The starting design is a 94-residue minibinder that lays a sheet of strands across a helical patch of BH2909 protein and pairs its first strand with a target loop. Every structure and binding outcome here is computed, not measured.

Target sequence: MNKEMLSKRIGQRLKRIRSDRGMTLDQLAKKTGVSKPMLGQIERGESNPTVSTLWKIATGLHVSFTAFIEDEKPNVTVIKRDQVLPIIDGCDFQVFPLFPRSKDKPFEIFSVKLEAGTDHTSEGHAQGVHEFVIVEKGTLNVKIGDEVYVLERGDGIHFPADQVHHYINGSSSEACVFTNIISYEWTGL

Starting binder sequence: MEELVQELVLRFRSYGAYAYLKELEGGIEAWVIKLINKKGDDVTIFIYYDEEEDEIAVIIEKQTEEGLDVELLIFPASTSTEEIYEKIEEVINR

Predicted structure:
């Protein structure tokens, strides 16, 4: 998207929101702290607003900041793993959230890196929570109670996660990477 | 900015916080922190450094039962992480 097309899109979206709410440019200026001439130029696509200006507008209107920026059409989400900060960042154990839980997604998906020789204990989740693990690199042992399940690359396991379980990388030299899917609404189907 | 966001994620760990760098249309990049507040509301926080003003801008989007609540916080770039954290925590739990 070039800057000229983005400016026109922003302007069209701003005008649509303002019109849907029955607001004048004067009322919008008062609510946002952005001058009336500037708002008029933005709506006509004649000005490319700064991020700071867009934030003032989004705040004053109580609309999502991305309502002005992103394409309306895509229901497609791309996550670039190298742009995700880990929620757990230990030297032996890193957890990267790829697809987080929300009201409409009663599950979440993590990428997990477990260094050689690491035994990580996970406390049980709430009743009804289930986990799926798929090994992407290396070997993973999953210990549940007294049982140990050995997974190679490409292997997967599903288990009720309301019990203590261990992720174990028994390798002396290689990291293990696995995908971890946590489902919060398991119906037992 | 990455260091500030990493520290905030650590401090908001009990809220289930996680963060990623989001590339928006038009070449705009902003750090995004997602969490759930004490009332169970989904919260999205955008953090952007305004080079021209030497300021840190923080937009807090809280999805409540009554609709989306949006608040903008502006901090001088020299503001400590502790101060930014405390103000964000106050706002997300209103």
């Amino acid at each position: 998207m070039n800057k000229e097309m983005l400016s026109k899109r922003i302007g069209q979206r701003l005008k649509r929101i303002r019109s849907d709410r029955g607001m004048t440019l004067d009322q919008l200026a008062k609510k946002t702290g952005v001058s009336k001439p500037m708002l008029g130029q933005i709506e006509r696509g004649e000005s490319n607003p700064t991020v700071s200006t867009l934030w003032k507008i989004a705040t004053g209107l109580h609309v999502s900041f991305t309502a002005f920026i992103e394409d309306e059409k895509p229901n497609v989400t791309v996550i670039k793993r190298d742009q995700v900060l880990p929620i757990i960042d230990g030297c032996d154990f890193q957890v990267f959230p790829l697809f987080p839980r929300s009201k409409d997604k009663p599950f979440e998906i993590f990428s997990v890196k477990l260094e050689a020789g690491t035994d990580h204990t996970s406390e049980g989740h709430a009743q009804g929570v289930h986990e799926f693990v798929i090994v992407e690199k290396g070997t993973l042992n999953v210990k549940i109670g007294d049982e140990v399940y050995v997974l190679e690359r490409g292997d997967g396991i599903h288990f009720p996660a309301d019990q203590v379980h261990h992720y174990i990388n028994g390798s002396s030299s290689e990291a293990c990477v696995f995908t971890n899917i946590i489902s919060y609404e398991w119906t037992g189907l | 900015m990455e260091e500030l966001v990493q520290e905030l994620v650590l401090r908001f760990r009990s809220y289930g916080a996680y963060a990623y760098l989001k590339e928006l249309e038009g070449g705009i990049e902003a750090w995004v922190i997602k969490l759930i507040n004490k009332k169970g509301d989904d919260v999205t926080i955008f953090i952007y450094y305004d080079e021209e003003e030497d300021e840190i801008a923080v937009i807090i989007e809280k999805q409540t039962e009554e609709g989306l609540d949006v608040e903008l916080l502006i901090f001088p770039a020299s503001t400590s992480t502790e101060e930014i954290y405390e103000k964000i925590e106050e706002v997300i739990n209103r």

Binder Ala19 and Leu21 form backbone hydrogen bonds with target Leu85 and Gln83, while the binder's first helix leans on that Leu85. Across the sheet, binder Phe46, Tyr48, Ala57, Ile59 and Leu72 cover the largely nonpolar surface around target Trp55 and Phe65. All changes below are to the binder.

The first candidate is Glu61Gln + Leu72Arg. Glu61 hydrogen-bonds to target Ser64 and the backbone of Phe65, while Leu72 rests on target Trp55 and Thr59. According to the prediction, the pair makes the binder about as good at holding the target as before, and the starting design stays. Gln61 keeps only the backbone bond. Arg72 leaves Trp55 but lies along target Lys56 and Thr59 and hydrogen-bonds to Ser52, so gains may offset losses.

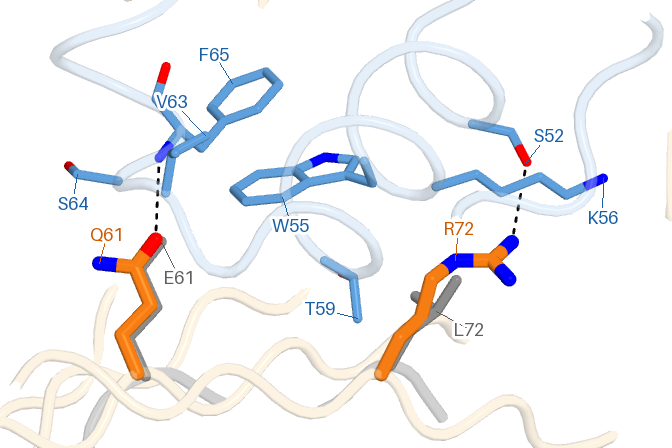
Glu61Gln + Leu72Arg near target Ser52, Trp55, Ser64 and Phe65, with old side chains gray, new ones orange and target residues blue. These views use one predicted model apiece and draw its polar contacts as dashes; some don't hold up in repeat predictions, and the text doesn't count them.

Next comes Leu24Gly + Ile59Tyr. Leu24, on the first strand, touches target Phe65, Ile69 and Glu70; Ile59, on the fourth, touches target Trp55 and Phe65. The variant is predicted to be about as good a binder as the best design so far, and is set aside. Gly24 has no lasting contact, whereas Tyr59 adds target Ala58, Thr59 and a hydrogen bond to the Val63 backbone. The tyrosine may make up for the missing leucine.

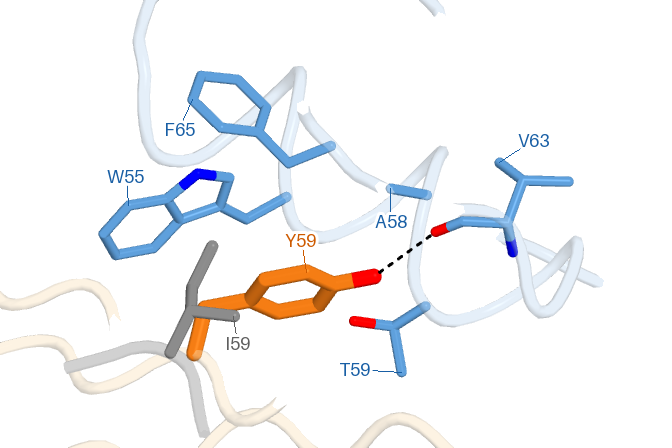
Ile59Tyr with target Trp55, Ala58, Thr59, Val63 and Phe65.

Gly26Phe + Asp42Gln alters a loop glycine that grazes target Leu6 and a third-strand aspartate that grazes target Ser102 and Lys103. In the model, this variant behaves as a compromised binder and is dropped. Its placement is too uncertain for contacts to explain why, though the loop may need glycine's flexibility.

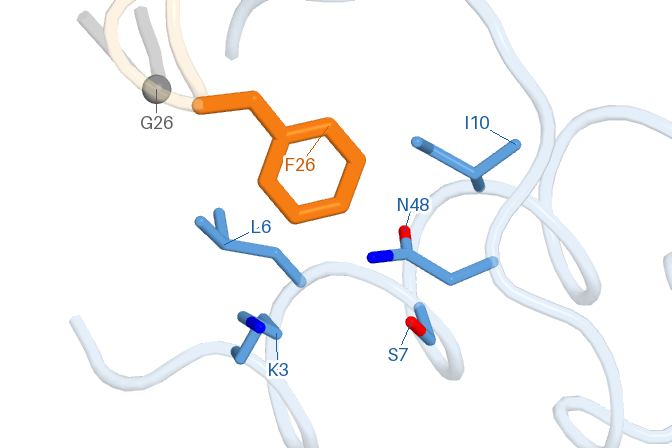
Gly26Phe near target Lys3, Leu6 and Ile10.

Val70Ile + Leu72Ala changes the fifth strand. Val70 touches target Thr59 and His62, its backbone bonding to the latter, and Leu72 covers target Trp55 and Thr59. The prediction is that the pair makes the binder worse at holding the target, so neither is kept. No reliable arrangement emerges. Alanine may cover too little surface, but isoleucine could also be responsible.

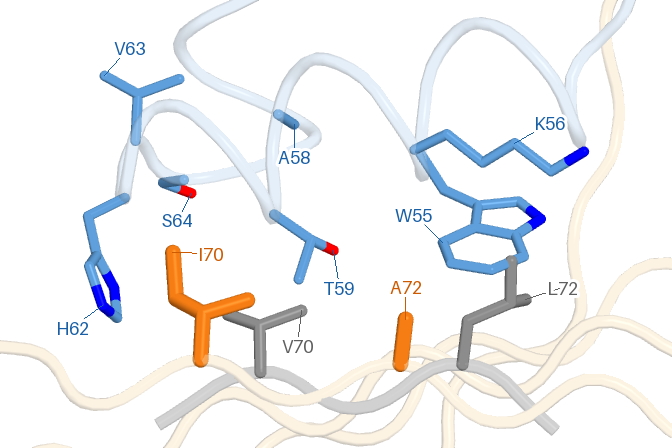
Val70Ile + Leu72Ala near target Trp55, Thr59 and His62.

In Tyr18Phe + Ile47Tyr, the original first-strand tyrosine lies against target Ile87, Pro97 and Pro100, while Ile47 only brushes target Trp55. The variant is expected to bind about as well as the best design so far, which stands. Phe18 keeps the prolines but loses Ile87, and Tyr47 finds no consistent partner. The hydroxyl at position 18 appears dispensable.

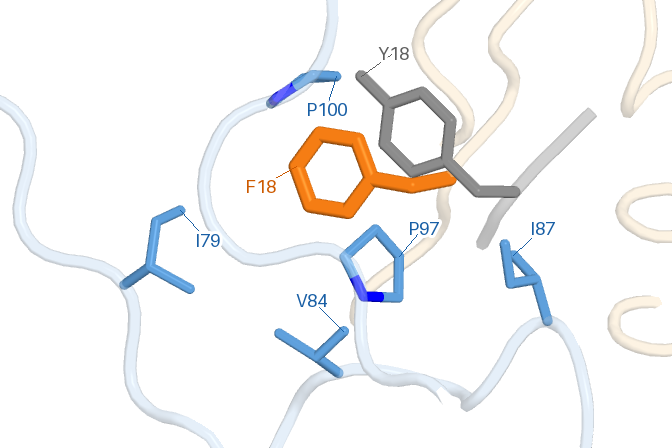
Tyr18Phe with target Ile87, Pro97 and Pro100.

Tyr18Leu removes the aromatic ring from that same patch. It behaves in the model as a roughly equivalent binder and is not adopted. Leu18 still reaches target Pro97 and Pro100, suggesting that a moderately large nonpolar side chain suffices.

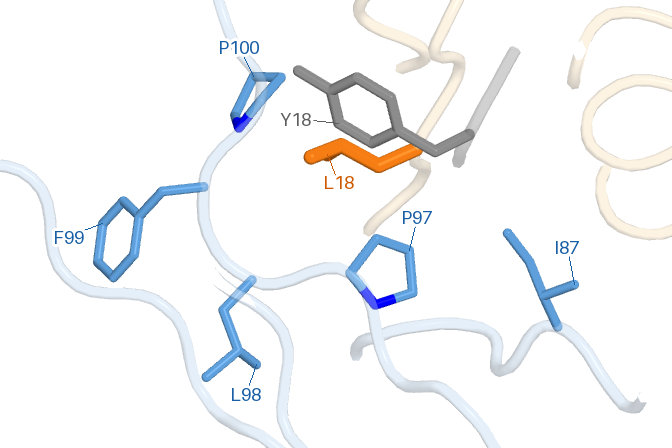
Tyr18Leu beside target Ile87, Pro97 and Pro100.

Val58Ala trims a fourth-strand residue that scarcely reaches target Trp55. According to the prediction, the binder is essentially no better or worse at holding the target, and valine stays. Alanine is similarly remote, so this position probably contributes little to the interface.

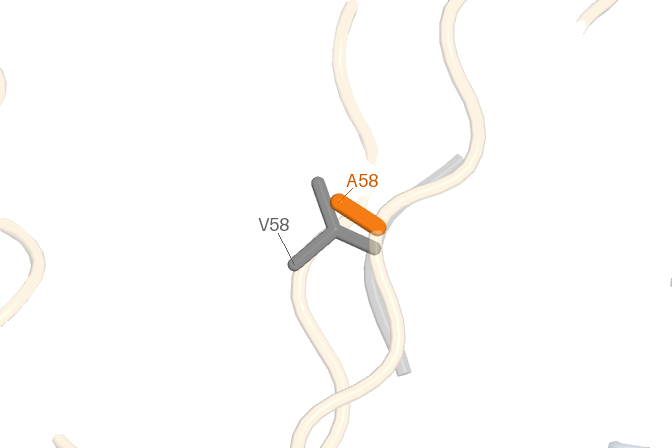
Val58Ala, with no target residue close enough to be drawn.

Leu24Phe revisits the leucine that sits on target Phe65, Ile69 and Glu70. This variant is predicted to be a better binder than the best design so far, and takes its place. Phe24 retains those partners and adds target Thr66, which binder Phe46 gives up. The broader ring probably covers this partly nonpolar surface more fully.

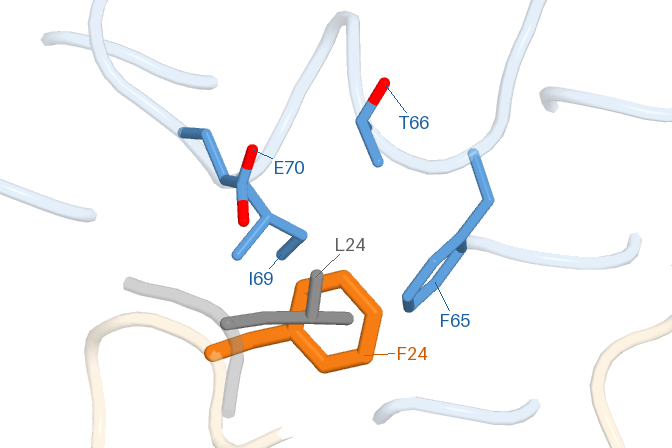
Leu24Phe with target Phe65, Thr66, Ile69 and Glu70.

With Phe24 in place, the next candidate is Glu25Pro + Leu72Phe. Loop residue Glu25 forms a salt bridge with target Arg9 but lies near the like-charged target Asp71. Leu72 now touches target Trp55, Lys56 and Thr59. The modelled variant behaves as a compromised binder and is discarded. Pro25 trades the charge interactions for packing against target Ile69 and Glu70, while Phe72 keeps leucine's partners. This pair alone cannot show which change is costly.

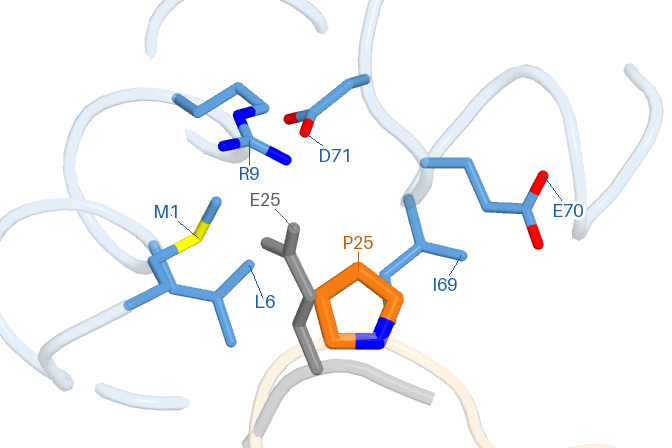
Glu25Pro near target Arg9, Ile69, Glu70 and Asp71.

Leu72Phe alone replaces the leucine over target Trp55, Lys56 and Thr59. By prediction, it makes the binder worse at holding the target, so leucine remains. The ring meets the same residues, leaving the cause unclear, though its shape may fit less well. This change could account for the preceding loss.

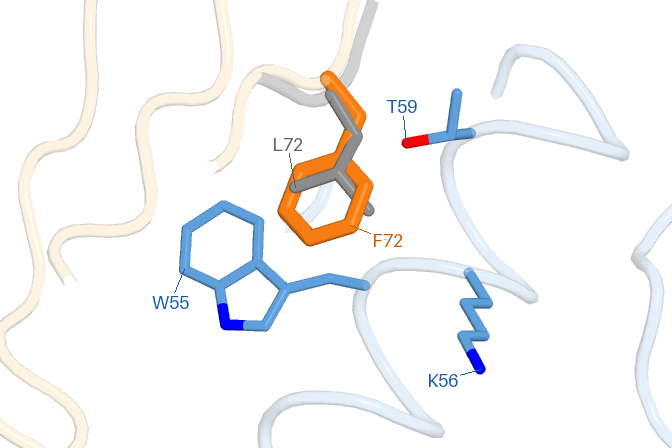
Leu72Phe with target Trp55, Lys56 and Thr59.

Tyr18Met + Glu61Val replaces the tyrosine on target Pro97 and Pro100 and the glutamate bonded to target Ser64 and Phe65. The variant is computed to be a worse binder than the best design so far and is rejected. Met18 keeps the prolines, but Val61 loses steady contact, and binder Leu68 comes off target Val63 and Ser64. Since position 18 tolerates other nonpolar residues, the lost hydrogen bonds are the likelier cause.

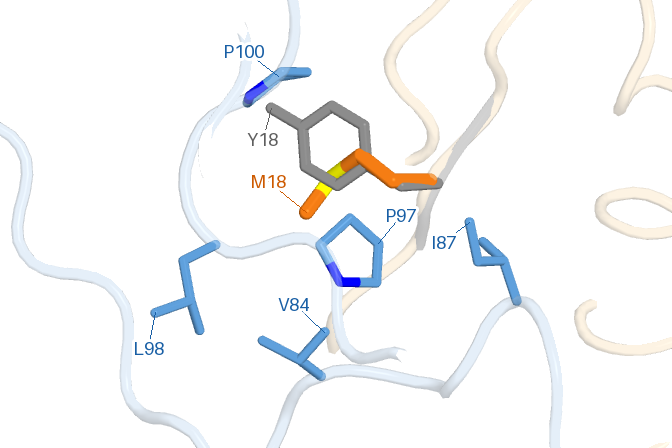
Tyr18Met near target Ile87, Pro97 and Pro100.

Ile28Trp + Glu61Thr exchanges a second-strand isoleucine resting on target Val51 and that same hydrogen-bonding glutamate. In the model it behaves as a severely compromised binder and goes no further. There is no trustworthy structure to inspect. Tryptophan may be too bulky, threonine too short to reach glutamate's partners, or both.

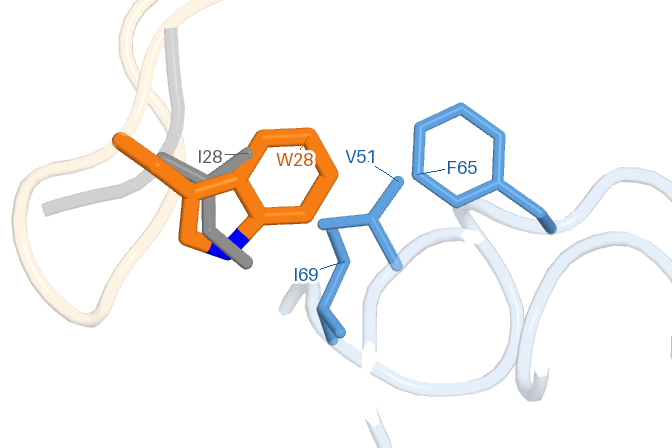
Ile28Trp near target Val51, Phe65 and Ile69.

Leu21Tyr changes a first-strand residue whose backbone pairs with target Gln83. The prediction leaves the binder about as good at holding the target, and leucine is retained. Tyr21 makes the same bond, which plausibly depends little on the side chain.

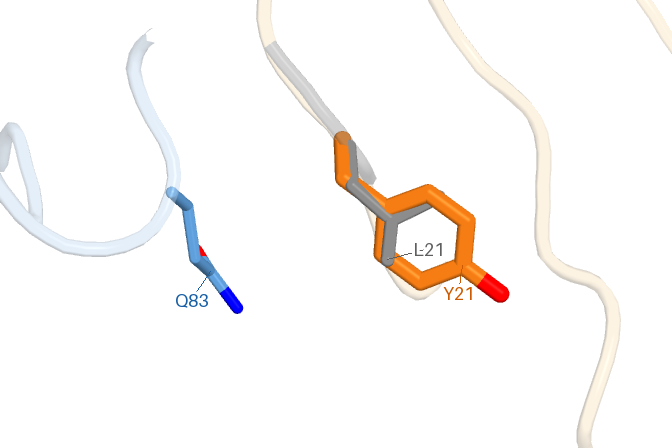
Leu21Tyr beside target Gln83.

Phe46Tyr + Ile59Leu alters the third and fourth strands. In the current design, Phe46 touches target Trp55 and Phe65, and Ile59 only Trp55. The variant is predicted to be a better binder than the best design so far, and both changes carry forward. Tyr46 keeps its partners, while Leu59 reaches target Phe65 as well. A closer fit against these aromatic rings is plausible, though neither change can be credited alone.

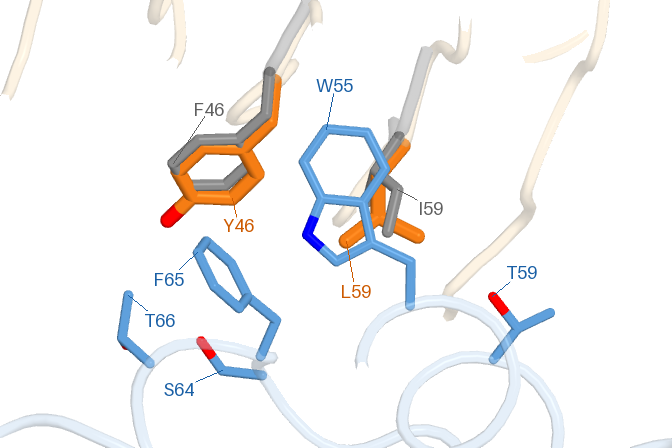
Phe46Tyr + Ile59Leu with target Trp55, Phe65 and Thr66.

Glu25Pro + Ala57Leu replaces the glutamate near target Arg9 and Asp71 and a fourth-strand alanine touching target Trp55. The modelled variant behaves as an improved binder, and both changes are kept. Pro25 again lies on target Ile69 and Glu70, and Leu57 spans target Val51, Ser52 and Trp55. The longer side chain may fill spare space. Proline appears in both a losing and a winning pair, so its own contribution is unresolved.

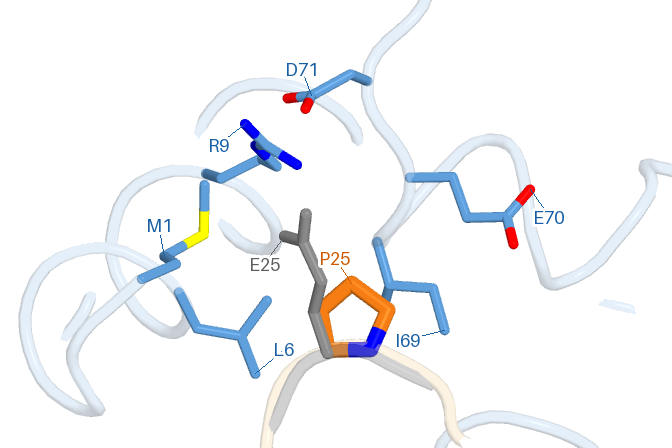
Glu25Pro with target Arg9, Ile69, Glu70 and Asp71.

The best design overall carries Leu24Phe + Glu25Pro + Phe46Tyr + Ala57Leu + Ile59Leu. It is predicted to bind far better than the start, with a confidently modelled interface.

Final binder sequence: MEELVQELVLRFRSYGAYAYLKEFPGGIEAWVIKLINKKGDDVTIYIYYDEEEDEILVLIEKQTEEGLDVELLIFPASTSTEEIYEKIEEVINR

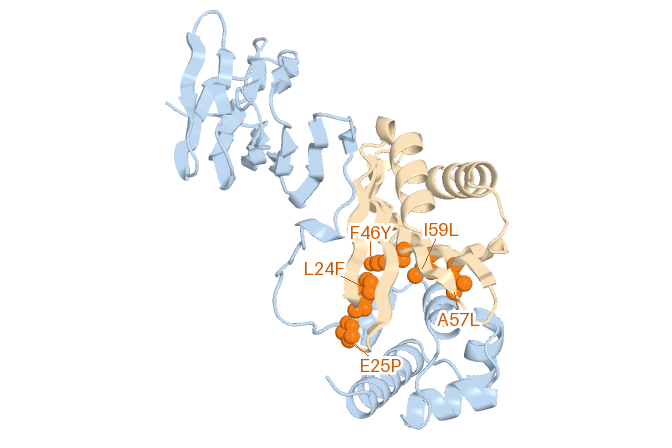
The final complex, with the target pale blue, the binder pale orange and side chains that differ from the start as orange spheres.

The predictions favor a binder that covers target Val51, Trp55, Phe65 and Ile69 with well-fitted, mostly nonpolar side chains. On the binder, the clearest case is an aromatic ring at 24. Tyrosine at 46 with leucine at 59, and proline at 25 with leucine at 57, are supported as pairs. Position 61 appears to need a long polar side chain that reaches the backbone of target Phe65. Positions 19 and 21 hold the target loop through their backbones, and 18 accepts several sizeable hydrophobic residues. The predictions disfavor phenylalanine at 72. With less certainty, because these changes come in pairs, they also warn against short branched residues at 61, bulky rings at 26 or 28, and isoleucine at 70 combined with alanine at 72.